# Nanobody mutants against a Hydrogenophaga tautomerase family protein

Target, a tautomerase family protein from Hydrogenophaga: MPIIKFHVPDHPADDQALAQMADRIHEVCVGALQAQPDAIQLLIVPSRVLCGQPVYIEVLYREQPHRNAPVMAQLMQVLAAQSQAVFGATPRIRCIAVDQRLLHALH

Starting nanobody (numbered sequentially along the chain): EVQLVESGGGLVQAGGSLGLSCSASGLTVSSAVMGWYRQAPGKQREFVARILRTGTTFYADTVKGRFTISRDNAKNTVYLQMNSLKPEDTAVYYCSSQELGRLPYWGQGTLVTVSS

Here is the predicted structure of the unmutated complex.
Amino acid sequence: MPIIKFHVPDHPADDQALAQMADRIHEVCVGALQAQPDAIQLLIVPSRVLCGQPVYIEVLYREQPHRNAPVMAQLMQVLAAQSQAVFGATPRIRCIAVDQRLLHALH
Amino acid sequence: EVQLVESGGGLVQAGGSLGLSCSASGLTVSSAVMGWYRQAPGKQREFVARILRTGTTFYADTVKGRFTISRDNAKNTVYLQMNSLKPEDTAVYYCSSQELGRLPYWGQGTLVTVSS
């Protein structure tokens, strides 16, 4: 972790723009969250919006003392800027901390 | 067809250095996330190093400060310079490429053996 899902309605974004977004987000995850590079996962999840903002970003991250409010705000600022640049929309963002002791995972 | 061909593996004494190369065809190395992984006998394949399309590099904690990933776009080749080698670095080293939205391609691997 982190795992970051962009729920996006049908929007024509080219692969170069998506690749640049992925690299920028990878950099902020390592730099700000101090994430292990191999633990970062980024997904585009196609959606049909029935109400609310069209782009929804969900961040699942492992709770750590250094991942405080300023650090998470830095991540959200990058995510919002990338959503605006690539999808033309201000996103709704939710960052959900996961307690490692309650997480069951296979690697 | 994408093809990744590793070279430069061999036998080296502890404390020594070795350079690996990965020649790519069928893709442009600057357009993919390129990386090195390794697998010791009886162990899972593990991340070693990664270079993003921007040129930003990342390393596993176990190799940080000793290994350097680099890219030569003109030769379409990725390198792994390994310094201060330890017996625990003994493994088959694999070059990988990750294009957007695709499963990764892997090379055949090159064996690195570090003797004490």

All structures and effects described here were computed, and none was confirmed by experiment.

## CDR2 and CDR3 against the target's helices

The first mutant, p.Leu52Tyr/p.Phe58Asp, was predicted to be strongly deleterious. In the starting design, these CDR2 residues lay side by side on the target, Leu52 against Asp23, His26 and Glu27, and Phe58 against His26, Glu27, Val30 and Pro37. The mutant could not be placed reliably. Tyrosine may have been too bulky, and aspartate would have brought a negative charge near the target's Glu27, but the two effects could not be separated.

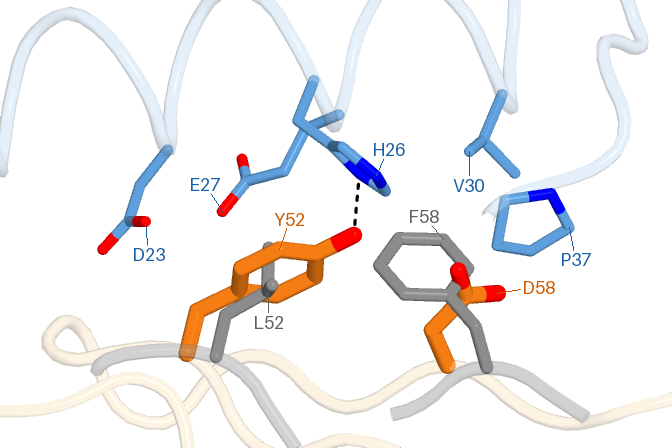
The p.Leu52Tyr/p.Phe58Asp mutations near target Asp23, His26, Glu27, Val30 and Pro37, with old side chains in gray, new ones in orange and target residues in blue. Each close-up shows one of several predicted models, with close polar atoms joined by dashes; only those that persist from model to model count as bonds in the text.

For p.Thr54Ser/p.Leu100Ile, the predicted effect was neutral, and the starting design remained the parent. Ser54 in CDR2 kept the hydrogen bond that threonine had made to the target's Glu27. In CDR3, Leu100 had rested on target Asp15 and Leu18, whereas isoleucine rested on Leu18 and Ala19. Each mutation preserved the character of its side chain, which probably explained the tolerance.

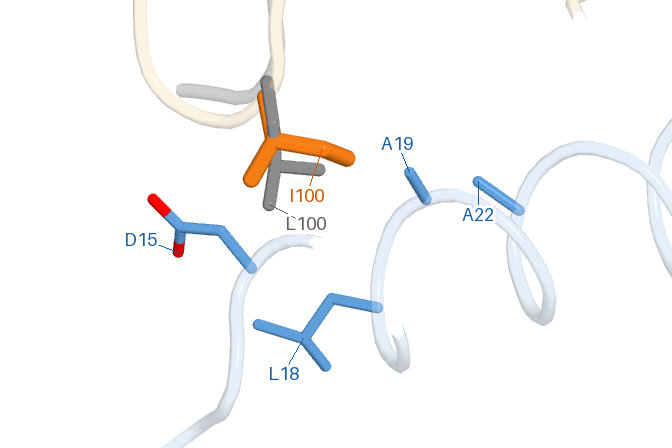
The p.Leu100Ile mutation beside target Asp15, Leu18, Ala19 and Ala22.

The CDR2 mutation p.Arg53Tyr was expected to reduce affinity sharply. Arg53 had packed against the target's Ala19 and Asp23, holding Asp23 through both a salt bridge and a backbone hydrogen bond. With tyrosine, no dependable complex emerged. Its long, rigid ring may have been unable to fit against the helix while offering Asp23 a polar partner.

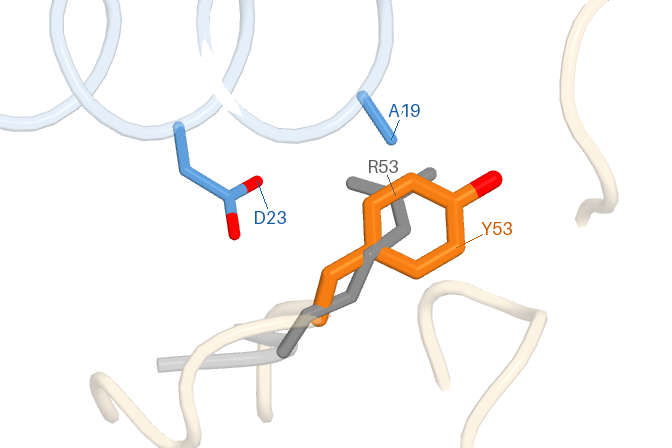
The p.Arg53Tyr mutation beside target Ala19 and Asp23.

A large loss of affinity was predicted for p.Leu100His. The parent's leucine had covered target Asp15 and Leu18, while the histidine mutant had no well-defined binding mode. A flat, polar ring was presumably a poor substitute for a branched hydrocarbon against the target's leucine.

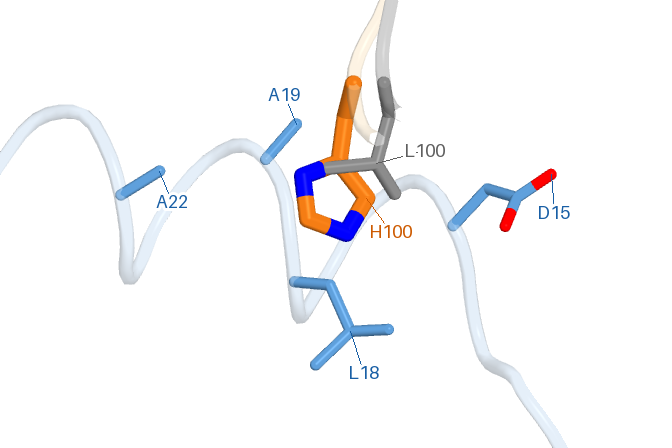
The p.Leu100His mutation beside target Asp15, Leu18, Ala19 and Ala22.

The double mutant p.Phe58Lys/p.Leu100Lys was predicted to be highly deleterious. It removed the ring that covered target Val30 and Pro37 along with the leucine on target Leu18, and its position on the target was uncertain. Although both sites had acidic neighbours, positive charge apparently could not make up for the lost nonpolar packing. Neither lysine could be blamed individually.

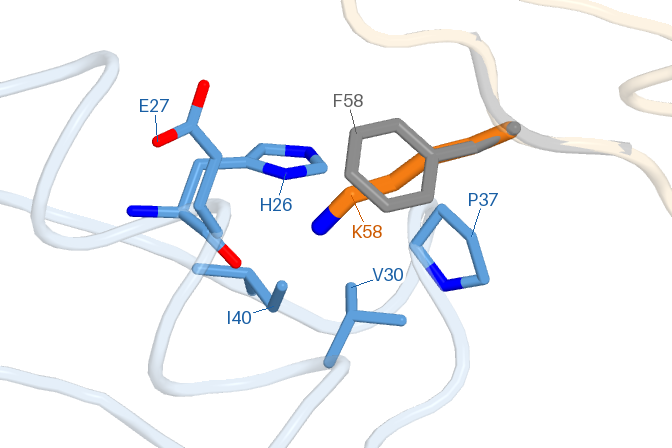
The p.Phe58Lys mutation, overlaid on the parent's pose, with target His26, Glu27, Val30, Pro37 and Ile40.

## The centre of CDR2

On its own, p.Leu52Lys was expected to reduce affinity greatly. Leu52 had sat among the target's Asp23, His26 and Glu27, where lysine might seem a natural partner for the acids, yet the mutant gave no convincing arrangement. The site probably depended on a compact nonpolar shape, since even charged residues offer hydrocarbon surface to pack against.

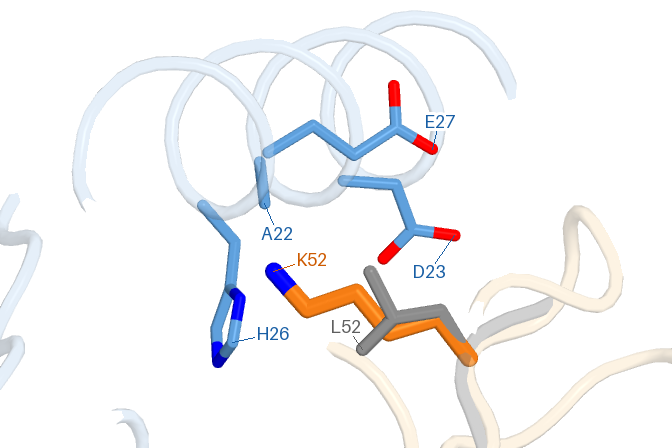
The p.Leu52Lys mutation, overlaid on the parent's pose, with target Ala22, Asp23, His26 and Glu27.

The mutation p.Thr56Arg was predicted to be deleterious. Thr56 had both touched the target's Glu27 and hydrogen-bonded to it. Arginine could in principle have formed a salt bridge, but the mutant could not be positioned with confidence. A short hydroxyl side chain may have suited this close approach better than a long, flexible one.

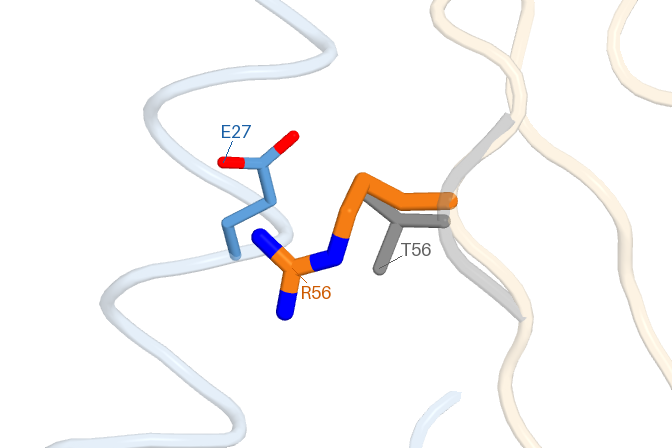
The p.Thr56Arg mutation beside target Glu27.

With p.Thr54Asn, affinity was expected to be enhanced. Asn54 retained the hydrogen bond to the target's Glu27 and added a backbone hydrogen bond to Asp23. Threonine and serine had bonded only to Glu27, so linking these acids, a helical turn apart, was the likely source of the gain. This mutant became the parent.

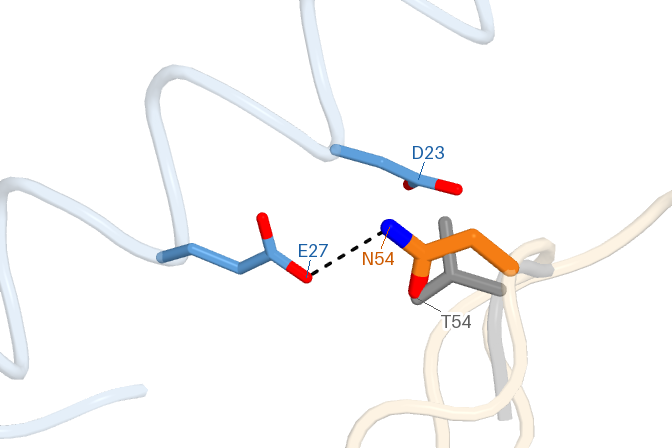
The p.Thr54Asn mutation beside target Asp23 and Glu27.

## The flanking contacts, from Ala19 to Pro37 of the target

In that background, p.Phe58Glu/p.Leu100Ile was predicted to be severely deleterious. The parent's contacts from Phe58 to target His26, Glu27, Val30 and Pro37, and from Leu100 to Asp15 and Leu18, gave way to an unresolved binding mode. Isoleucine had been tolerated in an earlier pair, which made glutamate the likelier cause, although it was not tested alone. It would have put a carboxylate on a partly nonpolar patch beside the target's Glu27.

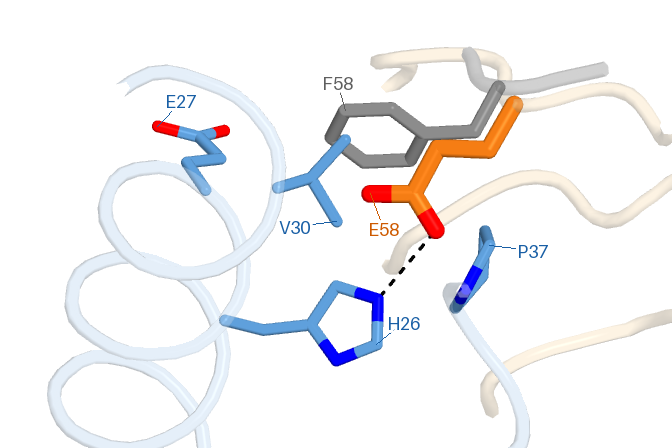
The p.Phe58Glu mutation near target His26, Glu27, Val30 and Pro37.

The mutation p.Arg53His was predicted to be beneficial. Histidine kept the packing on target Ala19 and Asp23 and the backbone hydrogen bond to Asp23, while a further hydrogen bond to Asp23 replaced the salt bridge. The binder's Leu100 also gained contact with Ala19. The salt bridge was therefore dispensable in the model, and the earlier result with tyrosine more likely reflected size or geometry than lost charge. His53 was carried forward with Asn54.

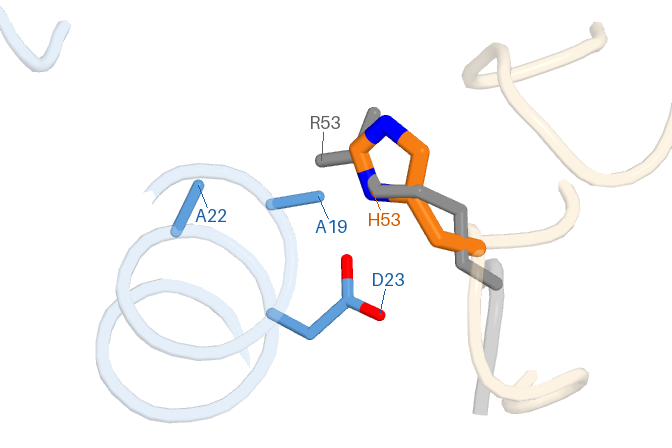
The p.Arg53His mutation beside target Ala19, Ala22 and Asp23.

The pair p.Arg50Lys/p.Leu100Ile was expected to enhance affinity. Like arginine, Lys50 in CDR2 packed against the target's His26 and hydrogen-bonded to it and to the backbone of Pro37. It lost the salt bridge to Asp38 but gained packing on Pro37. Ile100 touched the same target residues as the parent's leucine, namely Asp15, Leu18 and Ala19. These contacts did not clearly explain the gain, which could not be assigned to either mutation alone. Both entered the parent.

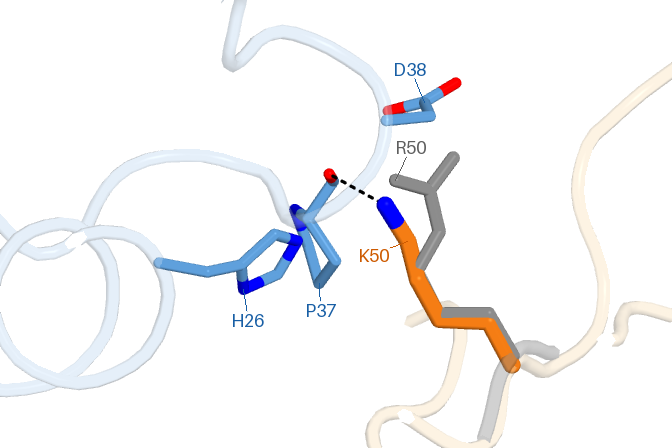
The p.Arg50Lys mutation beside target His26, Pro37 and Asp38.

## Packing at binder positions 100, 52 and 58

A steep fall in affinity was expected from p.Ile100Tyr. Isoleucine had spanned the target's Asp15, Leu18 and Ala19, whereas tyrosine reached only Leu18. Together with the histidine mutant, this suggested that rings fitted this stretch of helix less well than branched aliphatic side chains.

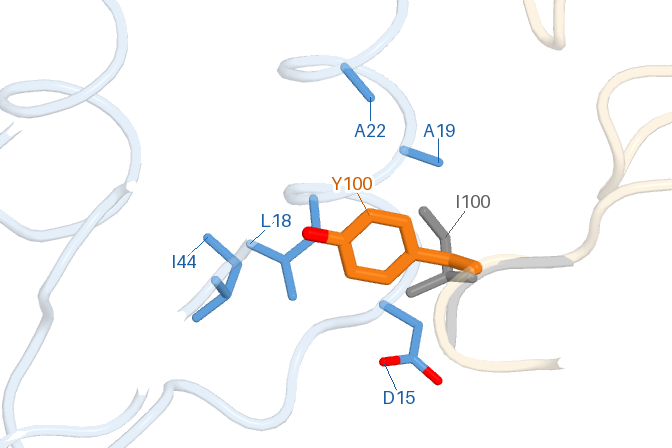
The p.Ile100Tyr mutation beside target Asp15, Leu18, Ala19, Ala22 and Ile44.

The mutation p.Leu52Pro was predicted to be strongly deleterious. In this parent, Leu52 packed against target Asp23 and His26, but proline only grazed Asp23. Although nonpolar, proline was probably too short to fill the space, and its constrained backbone may also have disturbed the neighbouring residues of CDR2.

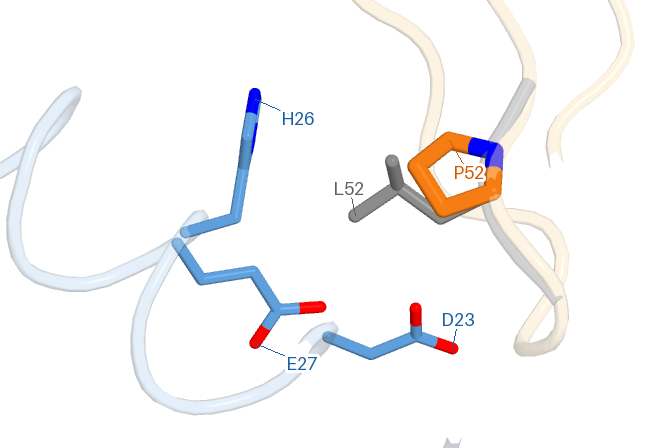
The p.Leu52Pro mutation beside target Asp23, His26 and Glu27.

Combined, p.Leu52Tyr/p.Phe58Val were expected to reduce affinity substantially. The mutations enlarged the residue facing target Asp23 and His26 and shrank the one facing Val30 and Pro37, and no reliable complex was obtained. Keeping position 58 nonpolar was thus not enough alongside Tyr52, though the share due to each mutation remained unknown.

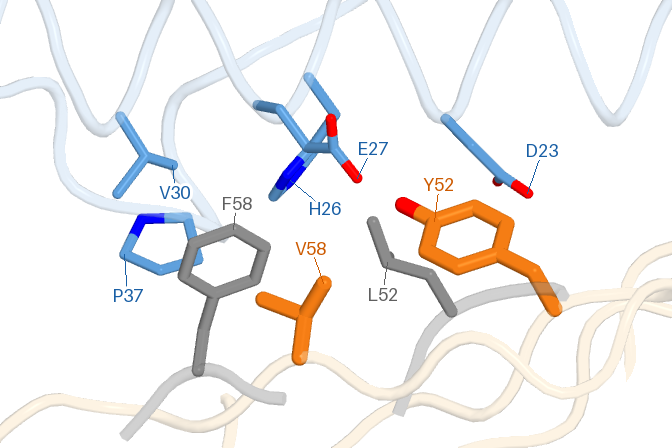
The p.Leu52Tyr/p.Phe58Val mutations near target Asp23, His26, Glu27, Val30 and Pro37.

The single mutation p.Phe58Gln was predicted to be deleterious. Glutamine stayed against the target's Pro37 but lost the contacts that phenylalanine had made with His26, Glu27 and Val30. A narrow, polar side chain seemed unable to cover the patch as the broad ring had.

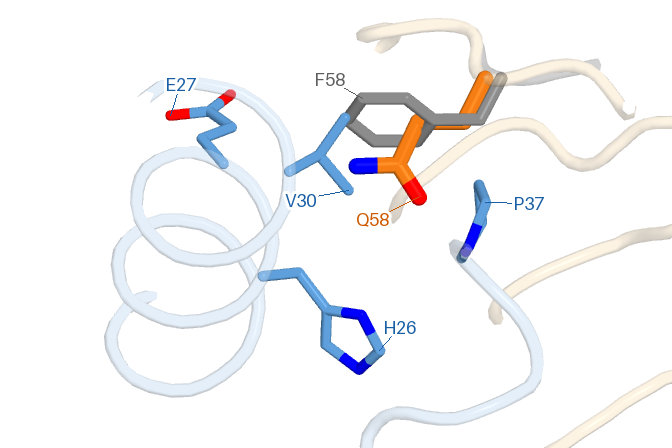
The p.Phe58Gln mutation beside target His26, Glu27, Val30 and Pro37.

For p.Phe58Gly, the prediction was reduced affinity. Without a side chain, position 58 kept only a marginal contact with the target's Pro37. Glycine and glutamine both gave up most of the ring's packing, which pointed to lost coverage as their common cost.

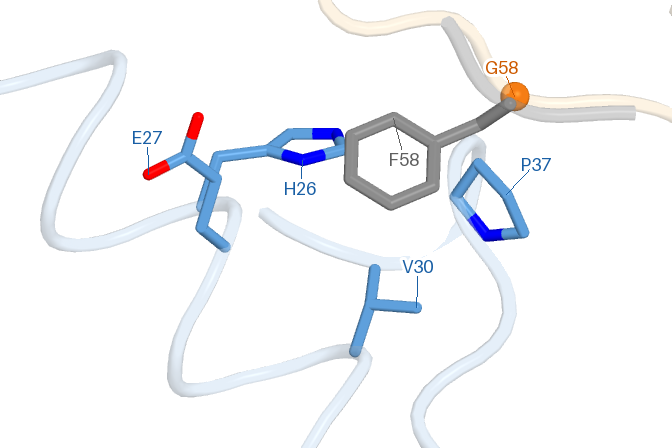
The p.Phe58Gly mutation beside target His26, Glu27, Val30 and Pro37.

## The resulting interface

The best design overall was p.Arg50Lys/p.Arg53His/p.Thr54Asn/p.Leu100Ile. Its interface was modelled with confidence, and it was expected to have much higher affinity than the starting nanobody.

Its sequence was: EVQLVESGGGLVQAGGSLGLSCSASGLTVSSAVMGWYRQAPGKQREFVAKILHNGTTFYADTVKGRFTISRDNAKNTVYLQMNSLKPEDTAVYYCSSQEIGRLPYWGQGTLVTVSS

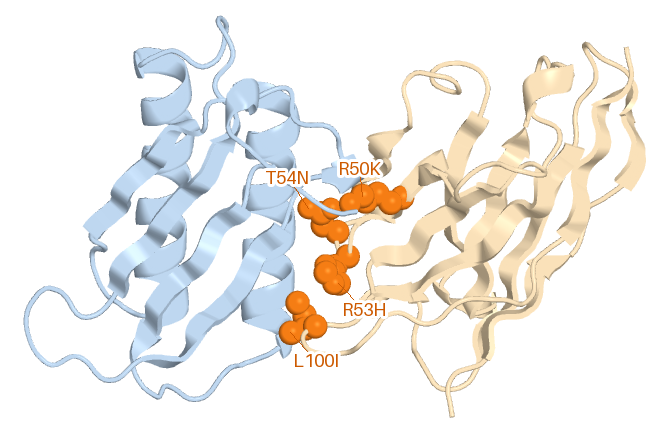
The whole final complex, with the target in pale blue, the binder in pale orange and the side chains that differ from the start as orange spheres.

## What the predictions favored

CDR2 carried most of the interface. For the target's Asp23 and Glu27, the predictions favored compact hydrogen-bonding residues in the binder: histidine at 53, asparagine at 54 and threonine at 56. Lysine at 50, introduced together with Ile100, engaged target His26 and Pro37. The framework residue Phe47, which was never mutated, lay against target Pro37 and Asp38.

Around these polar contacts, the predictions favored nonpolar side chains of particular shapes: leucine at 52 against target Asp23 and His26, phenylalanine at 58 across His26, Glu27, Val30 and Pro37, and isoleucine or leucine at 100 on Leu18 and its neighbours.

They disfavored lysine or proline at 52, tyrosine at 53, arginine at 56, glutamine or glycine at 58, and histidine or tyrosine at 100. Tyrosine at 52 and charged residues at 58 also fared poorly, but were tested only in pairs. Despite the target's acidic surface, every mutant that added a lysine or arginine in place of an uncharged residue was predicted to be deleterious, so close packing and well-placed hydrogen bonds appeared to matter more than opposite charge.